Researcher: The target is the TfoX N-terminal domain-containing protein from a Gammaproteobacteria bacterium, and the binder is a nanobody.

Target sequence: MTISPGHEQFVEYVVDLSQVIGPVYSKRMFGGHGIFLEGVMFGLVFNSTLYFKVDSDSRERYVSRGLDPFSYERKGKTTNLNYYQAPEEVLDDLNHERLE

Starting nanobody, numbered sequentially along the chain: QVQLAESGGGLVQPGGSLRLSCSASGGTLGILRLGWYRQAPGKQRELVASIIILLGGRTNYADSVKGRFTISRDNVEKRVYLEMNNLKPEDTAVYYCNAAKIGRQYWGQGTQVTVSS

Predicted structure:
């Protein structure tokens, strides 16, 4: 089992797995790929790492697990996009998909 | 592993109201969408309402329930509700809570709603 294929292959993997929630697609952005459902970005893949968009209710749950925020630097300024590293168990659910 | 438990079903007269509740437990971090589906005898399970909890709570409803049903969630994403108003006999079904993560969906055991005079 591997969770870090080449970046492009990992993006394809994430998009394929996500079809269970709807017609997910990707677009190049923020130096990586944004992951979209129904025109709304919910995920980001950067440097072969998946990040999920958080809100004020979920952010602390990511922080308490030690999951890192995504930081984007442009023109010397760091911007926080409110995306946090996805929990590893999200990516380890492949066996359950195969049993459907 | 997400576990879902529904409550609030029952017998109600046409025109009545019910509020369904669903609690989620276990590994709930990373849930992207919560929803309610229903299945009447002899029919396919169908979407009733959904909410994308990571994206400002965008909602979607089946045409047959628009204006009568409302999906909502609490602020910590551990419970989702379905307010059902002006109930009709055709709303009779087993209602299932659904949670979706990337690559996987989870389902509750269902709660019966019966609309009959």
């Amino acid at each position: 089992m591997t969770i870090s294929p080449g970046h492009e292959q990992f993006v394809e993997y994430v998009v394929d797995l996500s079809q269970v929630i709807g017609p997910v697609y990707s677009k190049r952005m923020f130096g990586g790929h944004g992951i979209f459902l129904e025109g709304v970005m919910f995920g980001l893949v950067f440097n072969s790492t998946l990040y999920f968009k958080v809100d004020s209710d979920s952010r602390e749950r990511y922080v308490s697990r030690g999951l890192d925020p995504f930081s984007y630097e442009r023109k010397g300024k760091t911007t926080n996009l409110n995306y946090y590293q996805a929990p590893e168990e999200v990516l380890d659910d492949l066996n359950h998909e195969r049993l459907e | 592993q997400v576990q879902l438990a529904e409550s609030g079903g029952g017998l109600v007269q046409p025109g009545g109201s019910l509020r369904l509740s669903c609690s989620a437990s276990g590994g709930t971090l990373g849930i992207l969408r919560l929803g309610w589906y229903r299945q009447a005898p002899g029919k396919q399970r169908e979407l009733v309402a959904s909410i994308i909890i990571l994206l400002g709570g965008r909602t979607n409803y089946a045409d047959s329930v628009k204006g009568r049903f409302t999906i909502s969630r609490d602020n910590v994403e551990k419970r989702v509700y379905l307010e059902m108003n002006n109930l009709k006999p055709e709303d009779t079904a087993v209602y299932y809570c659904n949670a979706a993560k990337i690559g996987r969906q989870y389902w509750g055991q269902g709660t019966q709603v019966t609309v009959s005079s």

Every structure and every effect on binding discussed here is computed, and none has been measured in a laboratory. The first variant changes the first binding loop, with the swap Arg33→Lys. Would it likely compromise the hold of the binder on the target?

Modeller: Unlikely; the predicted hold stays about the same, so the parent keeps Arg33. In the parent, the Arg33 side chain hydrogen-bonds to the backbone of the target's Ile21, in a helix, and packs against that residue. Lys33 does both as well. Small changes elsewhere go both ways: the binder's Ile52 gains contact with the target's Leu37, while Ile102 loses Phe42 and Gln105 loses a hydrogen bond to the backbone of Val20. The likely reason for the tie is that lysine is also long and positively charged, so it can do the same job.

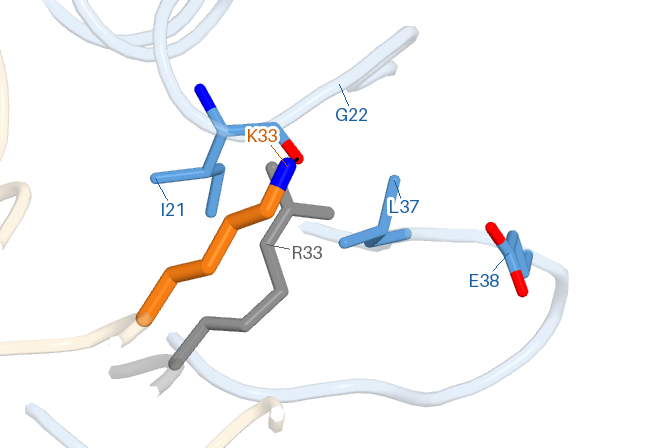
Arg33→Lys, with the old side chain in gray, the new one in orange and the target's Ile21, Gly22, Leu37 and Glu38 in blue. Each close-up shows one of several predicted models, with close polar atoms joined by dashes; the text follows the consensus of the predictions, so the two can differ.

Researcher: Next is the second binding loop. Say what Leu54→Val does to the interaction with the target.

Modeller: It tightens the interaction, by prediction, and this variant becomes the parent. Leu54 only grazes the target's Lys53, whereas Val54 packs against Phe42, on a strand. Its neighbor Leu55 now also reaches the target's Leu37 and Glu38. There are costs: Arg58 loses a hydrogen bond to the backbone of Glu38, Ala100 loses Ile21, and the Arg33 side chain moves its hydrogen bond from the backbone of Ile21 to that of Val20. My inference is that a greasy side chain is worth more against an aromatic ring than beside a charged lysine.

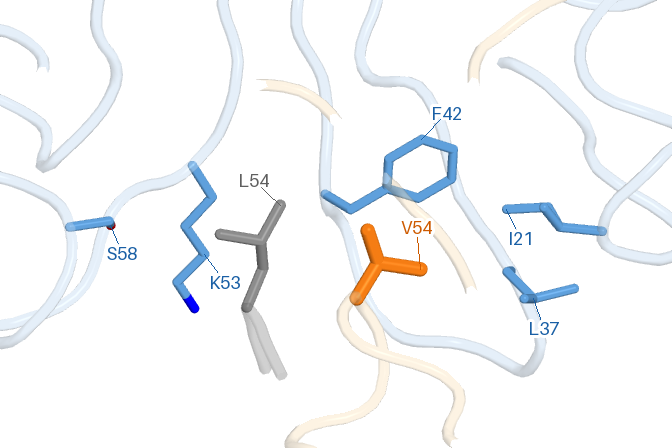
Leu54→Val beside the target's Ile21, Leu37, Phe42, Lys53 and Ser58.

Researcher: Back to position 33, now with Arg33→Asn. Would this variant be a stronger or a weaker candidate for binding the target?

Modeller: Weaker, it seems from the prediction, and the parent stays. Arg33 was hydrogen-bonding to the backbone of Val20; Asn33 makes no such bond and merely brushes Ile21. Leu32, next to it, also loses its packing on the target's Phe42. Asparagine is polar but much shorter than arginine or lysine, so it probably cannot reach what they reach.

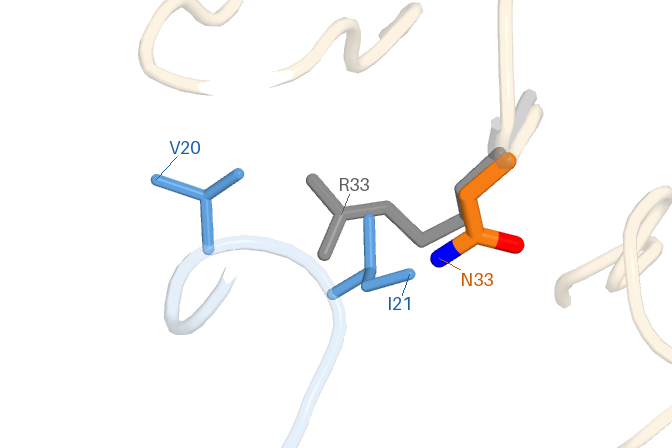
Arg33→Asn beside the target's Val20 and Ile21.

Researcher: Now the third binding loop, with two swaps together: Gly103→Tyr + Gln105→Phe. Is the binding of the binder to the target lower or higher after them?

Modeller: Much lower, according to the prediction, so the parent is unchanged. In the parent, Gly103 shares a backbone-to-backbone hydrogen bond with the target's Leu17, and Gln105 packs against Val20, both on the same helix. For the variant, the model cannot place either new side chain with confidence, so there are no new contacts to read. Two large aromatic groups may simply be too bulky for this spot, but that is a guess, and the pair cannot be separated.

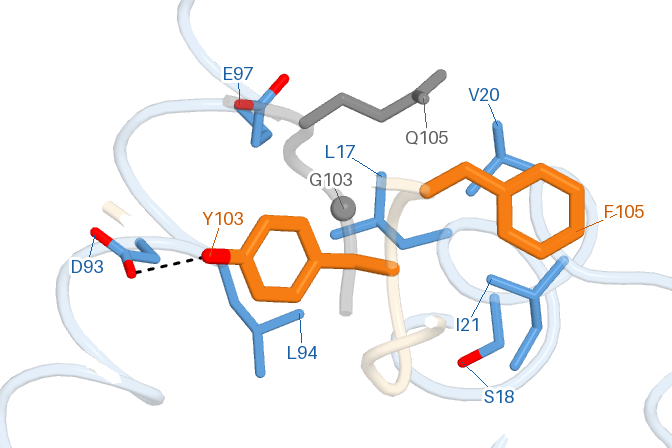
Gly103→Tyr + Gln105→Phe, with the target's Leu17, Ser18, Val20, Ile21, Asp93, Leu94 and Glu97.

Researcher: The next variant pairs the second and third loops: Leu55→Phe + Ala100→Gln. Would it likely compromise the hold of the binder on the target?

Modeller: Yes, likely compromising it, by prediction; the parent stays. Leu55 packs on the target's Leu37, Glu38 and Val40. Phe55 keeps Val40 but trades the other two for Lys53. Gln100 touches Ile21 where Ala100 touched Val20. Arg33 gives up its hydrogen bond to the backbone of Val20 and forms a salt bridge with Glu38, while Arg58 loses its own salt bridge to that same glutamate. Ile102 also lets go of Leu17. New contacts from Arg73 to Asp55 and from Asn75 to Asp57 evidently don't make up for this. The larger ring at 55 may fit less well, though either swap could be responsible.

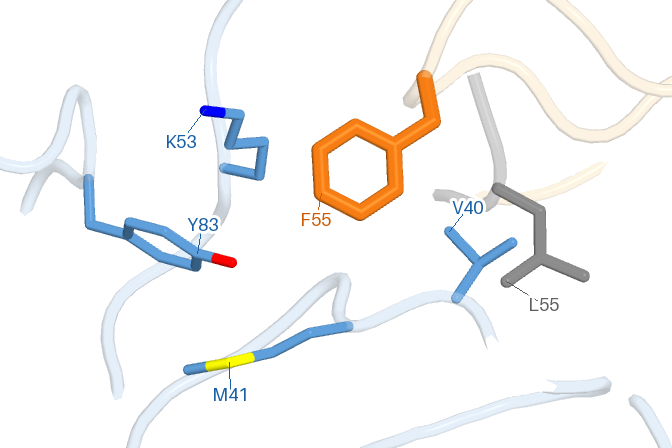
Leu55→Phe beside the target's Val40, Met41, Lys53 and Tyr83, with the old binder laid onto the new pose.

Researcher: Take Gly30→Ala + Arg58→Lys, one swap in the first loop and one in the second. Say what they do to the interaction with the target.

Modeller: They tighten the interaction, by prediction, and the pair carries forward into a new parent. Gly30 only skims the target's Phe52, Tyr62 and Val90, while Ala30 packs properly on Phe52 and Pro87. At 58, lysine keeps the salt bridge with Glu38 that arginine had. The added methyl group at 30 is the more visible change in the contacts, so it may contribute most, but no variant tests the two swaps apart.

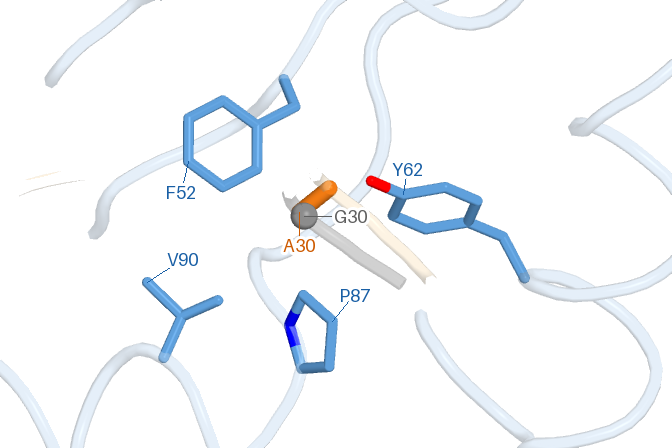
Gly30→Ala beside the target's Phe52, Tyr62, Pro87 and Val90.

Researcher: With that as the parent, consider Leu29→Val + Leu55→Ala. Would this variant be a stronger or a weaker candidate for binding the target?

Modeller: Far weaker, it seems from the prediction; the parent stays. Val29 still packs on the target's Arg61, Tyr62 and Pro87, just as Leu29 did. Ala55 keeps Val40 but loses Leu37 and Glu38. The whole binder also shifts: Arg33 moves its hydrogen bond from the backbone of Val20 to that of Ile21, Leu32 gains Phe52 and Ile52 gains Leu37. Both swaps trim greasy side chains, which probably leaves the contact surface less well filled, but the blame can't be divided between them.

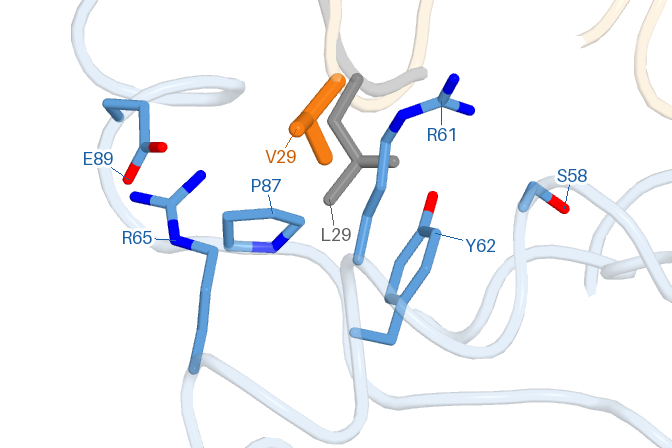
Leu29→Val beside the target's Ser58, Arg61, Tyr62, Arg65, Pro87 and Glu89.

Researcher: Position 55 again, this time with a change in the third loop: Leu55→Lys + Arg104→Ser. Is the binding of the binder to the target lower or higher after these swaps?

Modeller: Lower, by prediction, so the parent stands. Lys55 barely meets Val40 and Lys53, and the packing on Leu37 and Glu38 is gone. Arg104 had a salt bridge with the target's Asp93, on a helix; Ser104 only grazes Val20. Lys58 also loses its salt bridge with Glu38. Ile52 gains Leu37 and Val54 gains Val40, without rescuing the variant. The likeliest reason is charge: serine cannot replace arginine opposite an aspartate. The swap at 55 may matter just as much.

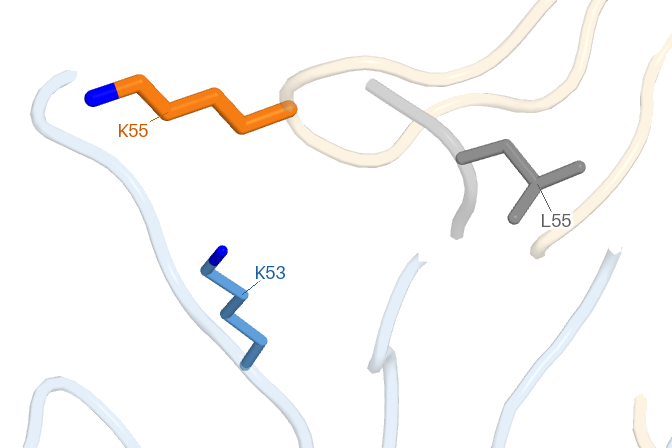
Leu55→Lys beside the target's Lys53, with the old binder laid onto the new pose.

Researcher: And Gly27→Ser + Leu55→Ala? Would that likely compromise the hold of the binder on the target?

Modeller: Yes, the predicted hold weakens, and the parent remains. Gly27, in the first loop, scarcely touched the target's Glu89, and Ser27 finds no steady partner. Ala55 now rests on Lys53 instead of Leu37, Glu38 and Val40. Arg33 switches its hydrogen bond to the backbone of Ile21, Ile52 picks up Leu37, and Ile102 loses Leu17. Since position 27 contributed so little before, the shortened side chain at 55 is the more likely cause, though that isn't isolated.

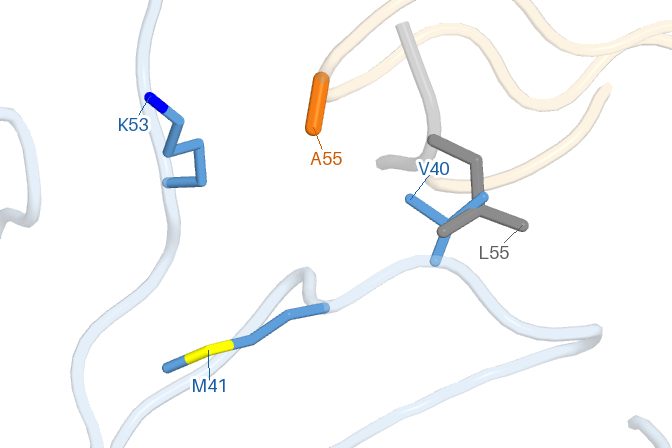
Leu55→Ala beside the target's Val40, Met41 and Lys53, with the old binder laid onto the new pose.

Researcher: Staying in the first loop, say what Gly27→His + Leu29→Ala does to the interaction with the target.

Modeller: It loosens the interaction, by prediction, and the parent is kept. His27 does gain packing on Glu89. Ala29, however, only brushes Arg61, Arg65, Pro87 and Glu89, where Leu29 packed firmly on Arg61, Tyr62 and Pro87. Further away, Leu32 loses Phe42 and Ile102 loses Leu94. Alanine is probably too small to fill the place leucine held, and the histidine contact doesn't compensate.

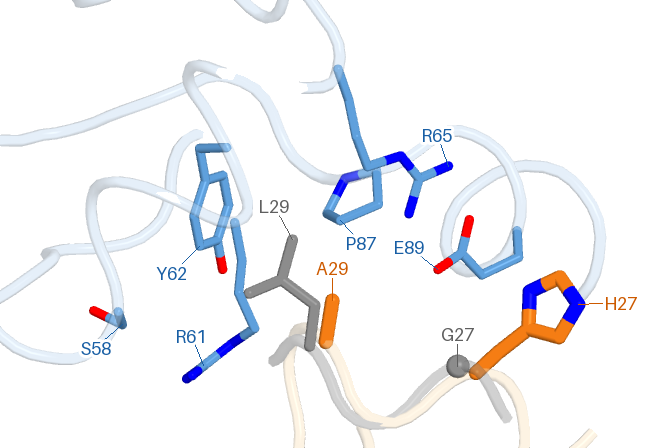
Gly27→His + Leu29→Ala, with the target's Ser58, Arg61, Tyr62, Arg65, Pro87 and Glu89.

Researcher: Then go larger in the same loop, with Leu29→Phe + Ala30→His. Would this variant be a stronger or a weaker candidate for binding the target?

Modeller: Weaker, it seems from the prediction; no change of parent. Phe29 keeps all of leucine's partners and adds Leu67. His30 stays on Phe52 but exchanges Pro87 for Val90. Leu32 loses Phe42, and the salt bridge to Asp93 passes from Arg104 to Lys101. These contacts don't clearly explain the drop. Extra bulk side by side in this loop may strain the fit, but that is only a possibility.

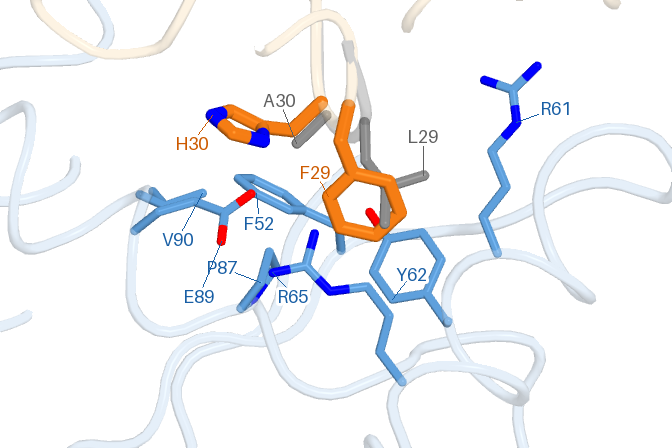
Leu29→Phe + Ala30→His, with the target's Phe52, Arg61, Tyr62, Arg65, Pro87, Glu89 and Val90.

Researcher: Now Ile52→Tyr in the second loop + Gly103→Ala in the third. Is the binding of the binder to the target lower or higher after them?

Modeller: Higher, by prediction, and this variant becomes the parent. Ile52 barely touched Leu37. Tyr52 packs on Leu37 and Ile21, and its side chain hydrogen-bonds to the backbone of Ile21. Ala103 gives up the backbone hydrogen bond that Gly103 had with Leu17, but packs on Leu17 and Leu94. Ile102 gains Ser18 and loses Leu17 and Leu94. Tyrosine can offer both a ring and a polar hydroxyl, which plausibly helps, yet the gain belongs to the pair.

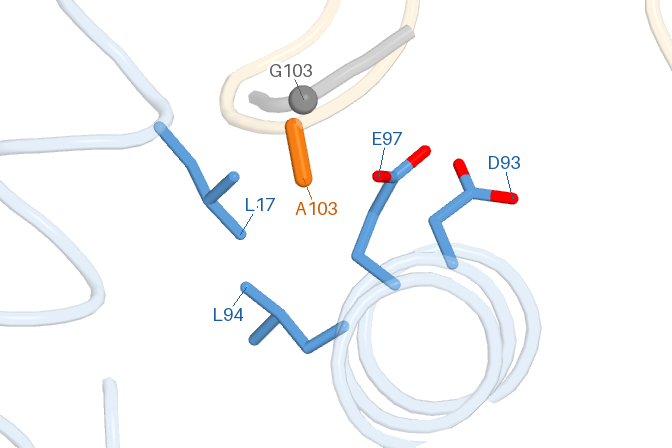
Gly103→Ala beside the target's Leu17, Asp93, Leu94 and Glu97.

Researcher: A single swap follows, at the center of the third loop: Ile102→Phe. Would it likely compromise the hold of the binder on the target?

Modeller: Yes, and severely, by prediction; the parent stays. Ile102 packs on Val14, Ser18, Leu50 and Phe52, and its backbone hydrogen-bonds with that of Ser18. Phe102 keeps the packing and even adds Phe42, Val90 and Leu94, but the backbone bond disappears. Gln1, at the start of the binder, also loses its contacts with Glu89 and Asp93. The larger ring probably pushes its surroundings out of place, so more greasy contact at one residue doesn't mean a better interface.

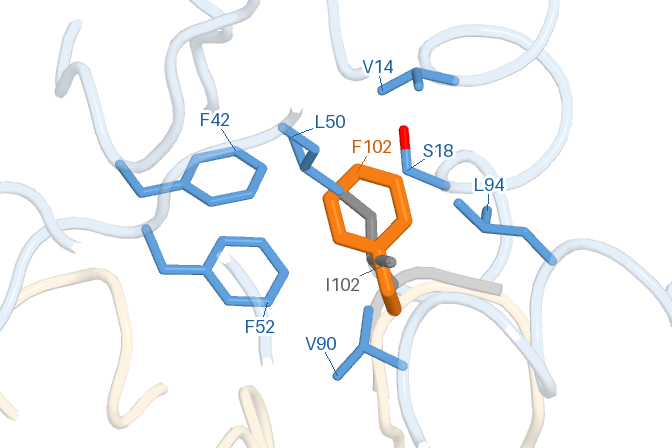
Ile102→Phe beside the target's Val14, Ser18, Phe42, Leu50, Phe52, Val90 and Leu94.

Researcher: Here are two modest changes in the first loop, Leu29→Ile + Ala30→Val. Say what they do to the interaction with the target.

Modeller: They loosen it greatly, by prediction, so the parent is unchanged. Locally little looks wrong: Ile29 keeps Arg61, Tyr62 and Pro87, and Val30 keeps Phe52 and Pro87 while adding Val90. The losses lie nearby, where Gln1 gives up its hydrogen bonds to Asp93 and the backbone of Glu89, and Thr28 gives up its hydrogen bond to Arg61. Lys101 gains a salt bridge with Asp93. Side chains that branch close to the backbone may disturb this loop, but the contacts alone don't account for so large a drop.

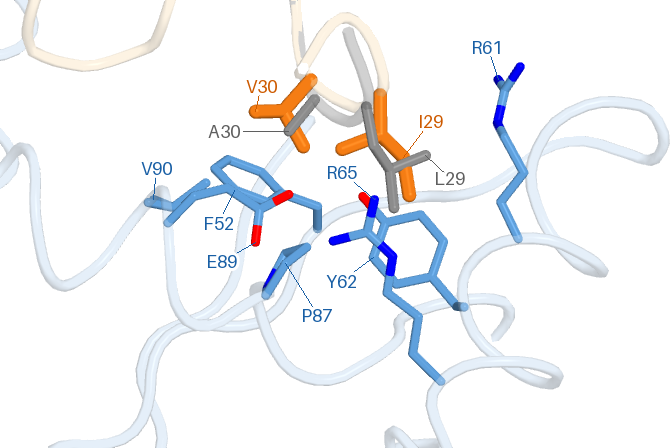
Leu29→Ile + Ala30→Val, with the target's Phe52, Arg61, Tyr62, Arg65, Pro87, Glu89 and Val90.

Researcher: What about Leu32→Phe + Tyr52→Ser? Would this variant be a stronger or a weaker candidate for binding the target?

Modeller: Neither; it seems about equivalent in the prediction, and the parent stays. Phe32 keeps Ile21 and Phe42 and adds Phe52. Ser52 only grazes Leu37, losing the packing on Ile21 and the hydrogen bond to its backbone. Val54 gains Leu37 and Val40. The added aromatic contact may offset what the small serine gives up, though neither swap is tested alone.

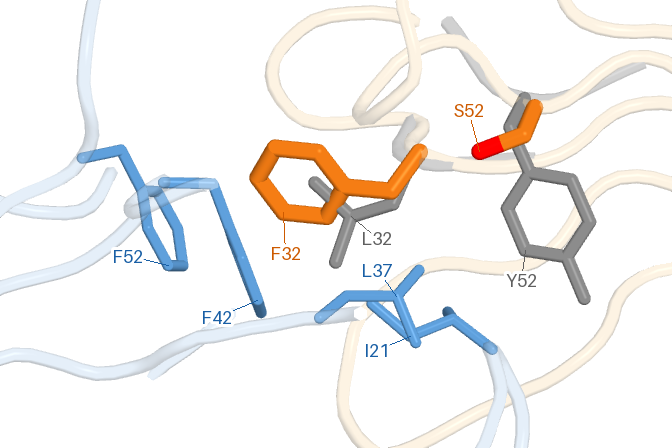
Leu32→Phe + Tyr52→Ser, with the target's Ile21, Leu37, Phe42 and Phe52.

Researcher: One more pair in the third loop: Ala100→Leu + Ala103→Phe. Is the binding of the binder to the target lower or higher after these swaps?

Modeller: Much lower, by prediction. Ala100 barely touched Ile21, and Ala103 packed on Leu17 and Leu94. The model places neither replacement confidently, so the contacts can't explain the result. Excess bulk is a reasonable suspicion, no more.

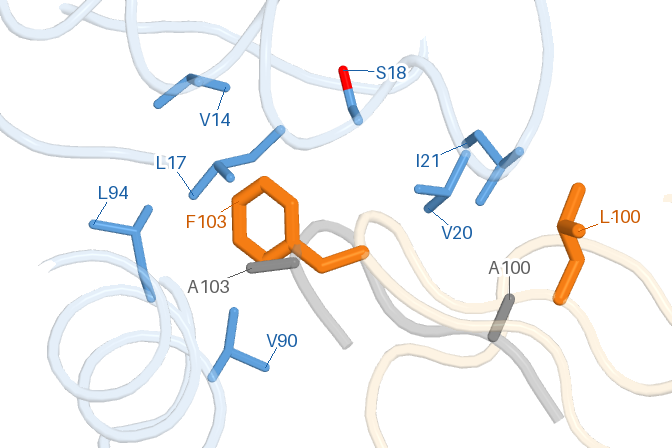
Ala100→Leu + Ala103→Phe, with the target's Val14, Leu17, Ser18, Val20, Ile21, Val90 and Leu94.

Researcher: Which design is the overall best, then?

Modeller: The parent carrying Gly30→Ala, Ile52→Tyr, Leu54→Val, Arg58→Lys and Gly103→Ala. It is predicted to be far better than the starting nanobody, with moderate confidence in its modelled interface.

Final nanobody: QVQLAESGGGLVQPGGSLRLSCSASGGTLAILRLGWYRQAPGKQRELVASIYIVLGGKTNYADSVKGRFTISRDNVEKRVYLEMNNLKPEDTAVYYCNAAKIARQYWGQGTQVTVSS

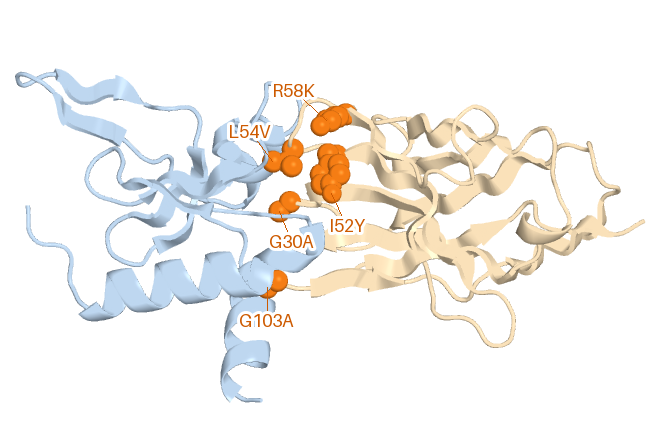
The whole final complex, with the target in pale blue, the binder in pale orange and the side chains that differ from the start as orange spheres.

Researcher: So what does this target want from a binder?

Modeller: The predictions favor a greasy surface of well-judged size, framed by a few charged and polar contacts. Ile102 anchors the third loop against Val14, Leu50 and Phe52, and phenylalanine there, tested alone, is strongly disfavored. Leu29 suits Arg61, Tyr62 and Pro87, and Leu55 suits Leu37, Glu38 and Val40; every replacement at either position fared worse, though always alongside a second swap. Val54, tested alone, is favored over leucine for meeting Phe42.

Position 33 wants a long, positively charged side chain that can reach the helix backbone at Val20 or Ile21: lysine matches arginine, and asparagine falls short. A positive charge at 58 faces Glu38, and Arg104 faces Asp93; losing the latter went with a weaker prediction, again in a paired variant. Tyr52 appears useful but perhaps not essential, since serine there held level when paired with Phe32.

Small side chains look best at 30 and 103, where alanine came in with the improvements and larger groups came with losses. What to avoid, then, is bulk in the tight parts of the first and third loops, and trimming Leu29 or Leu55. Where swaps were paired, these remain leads to test singly.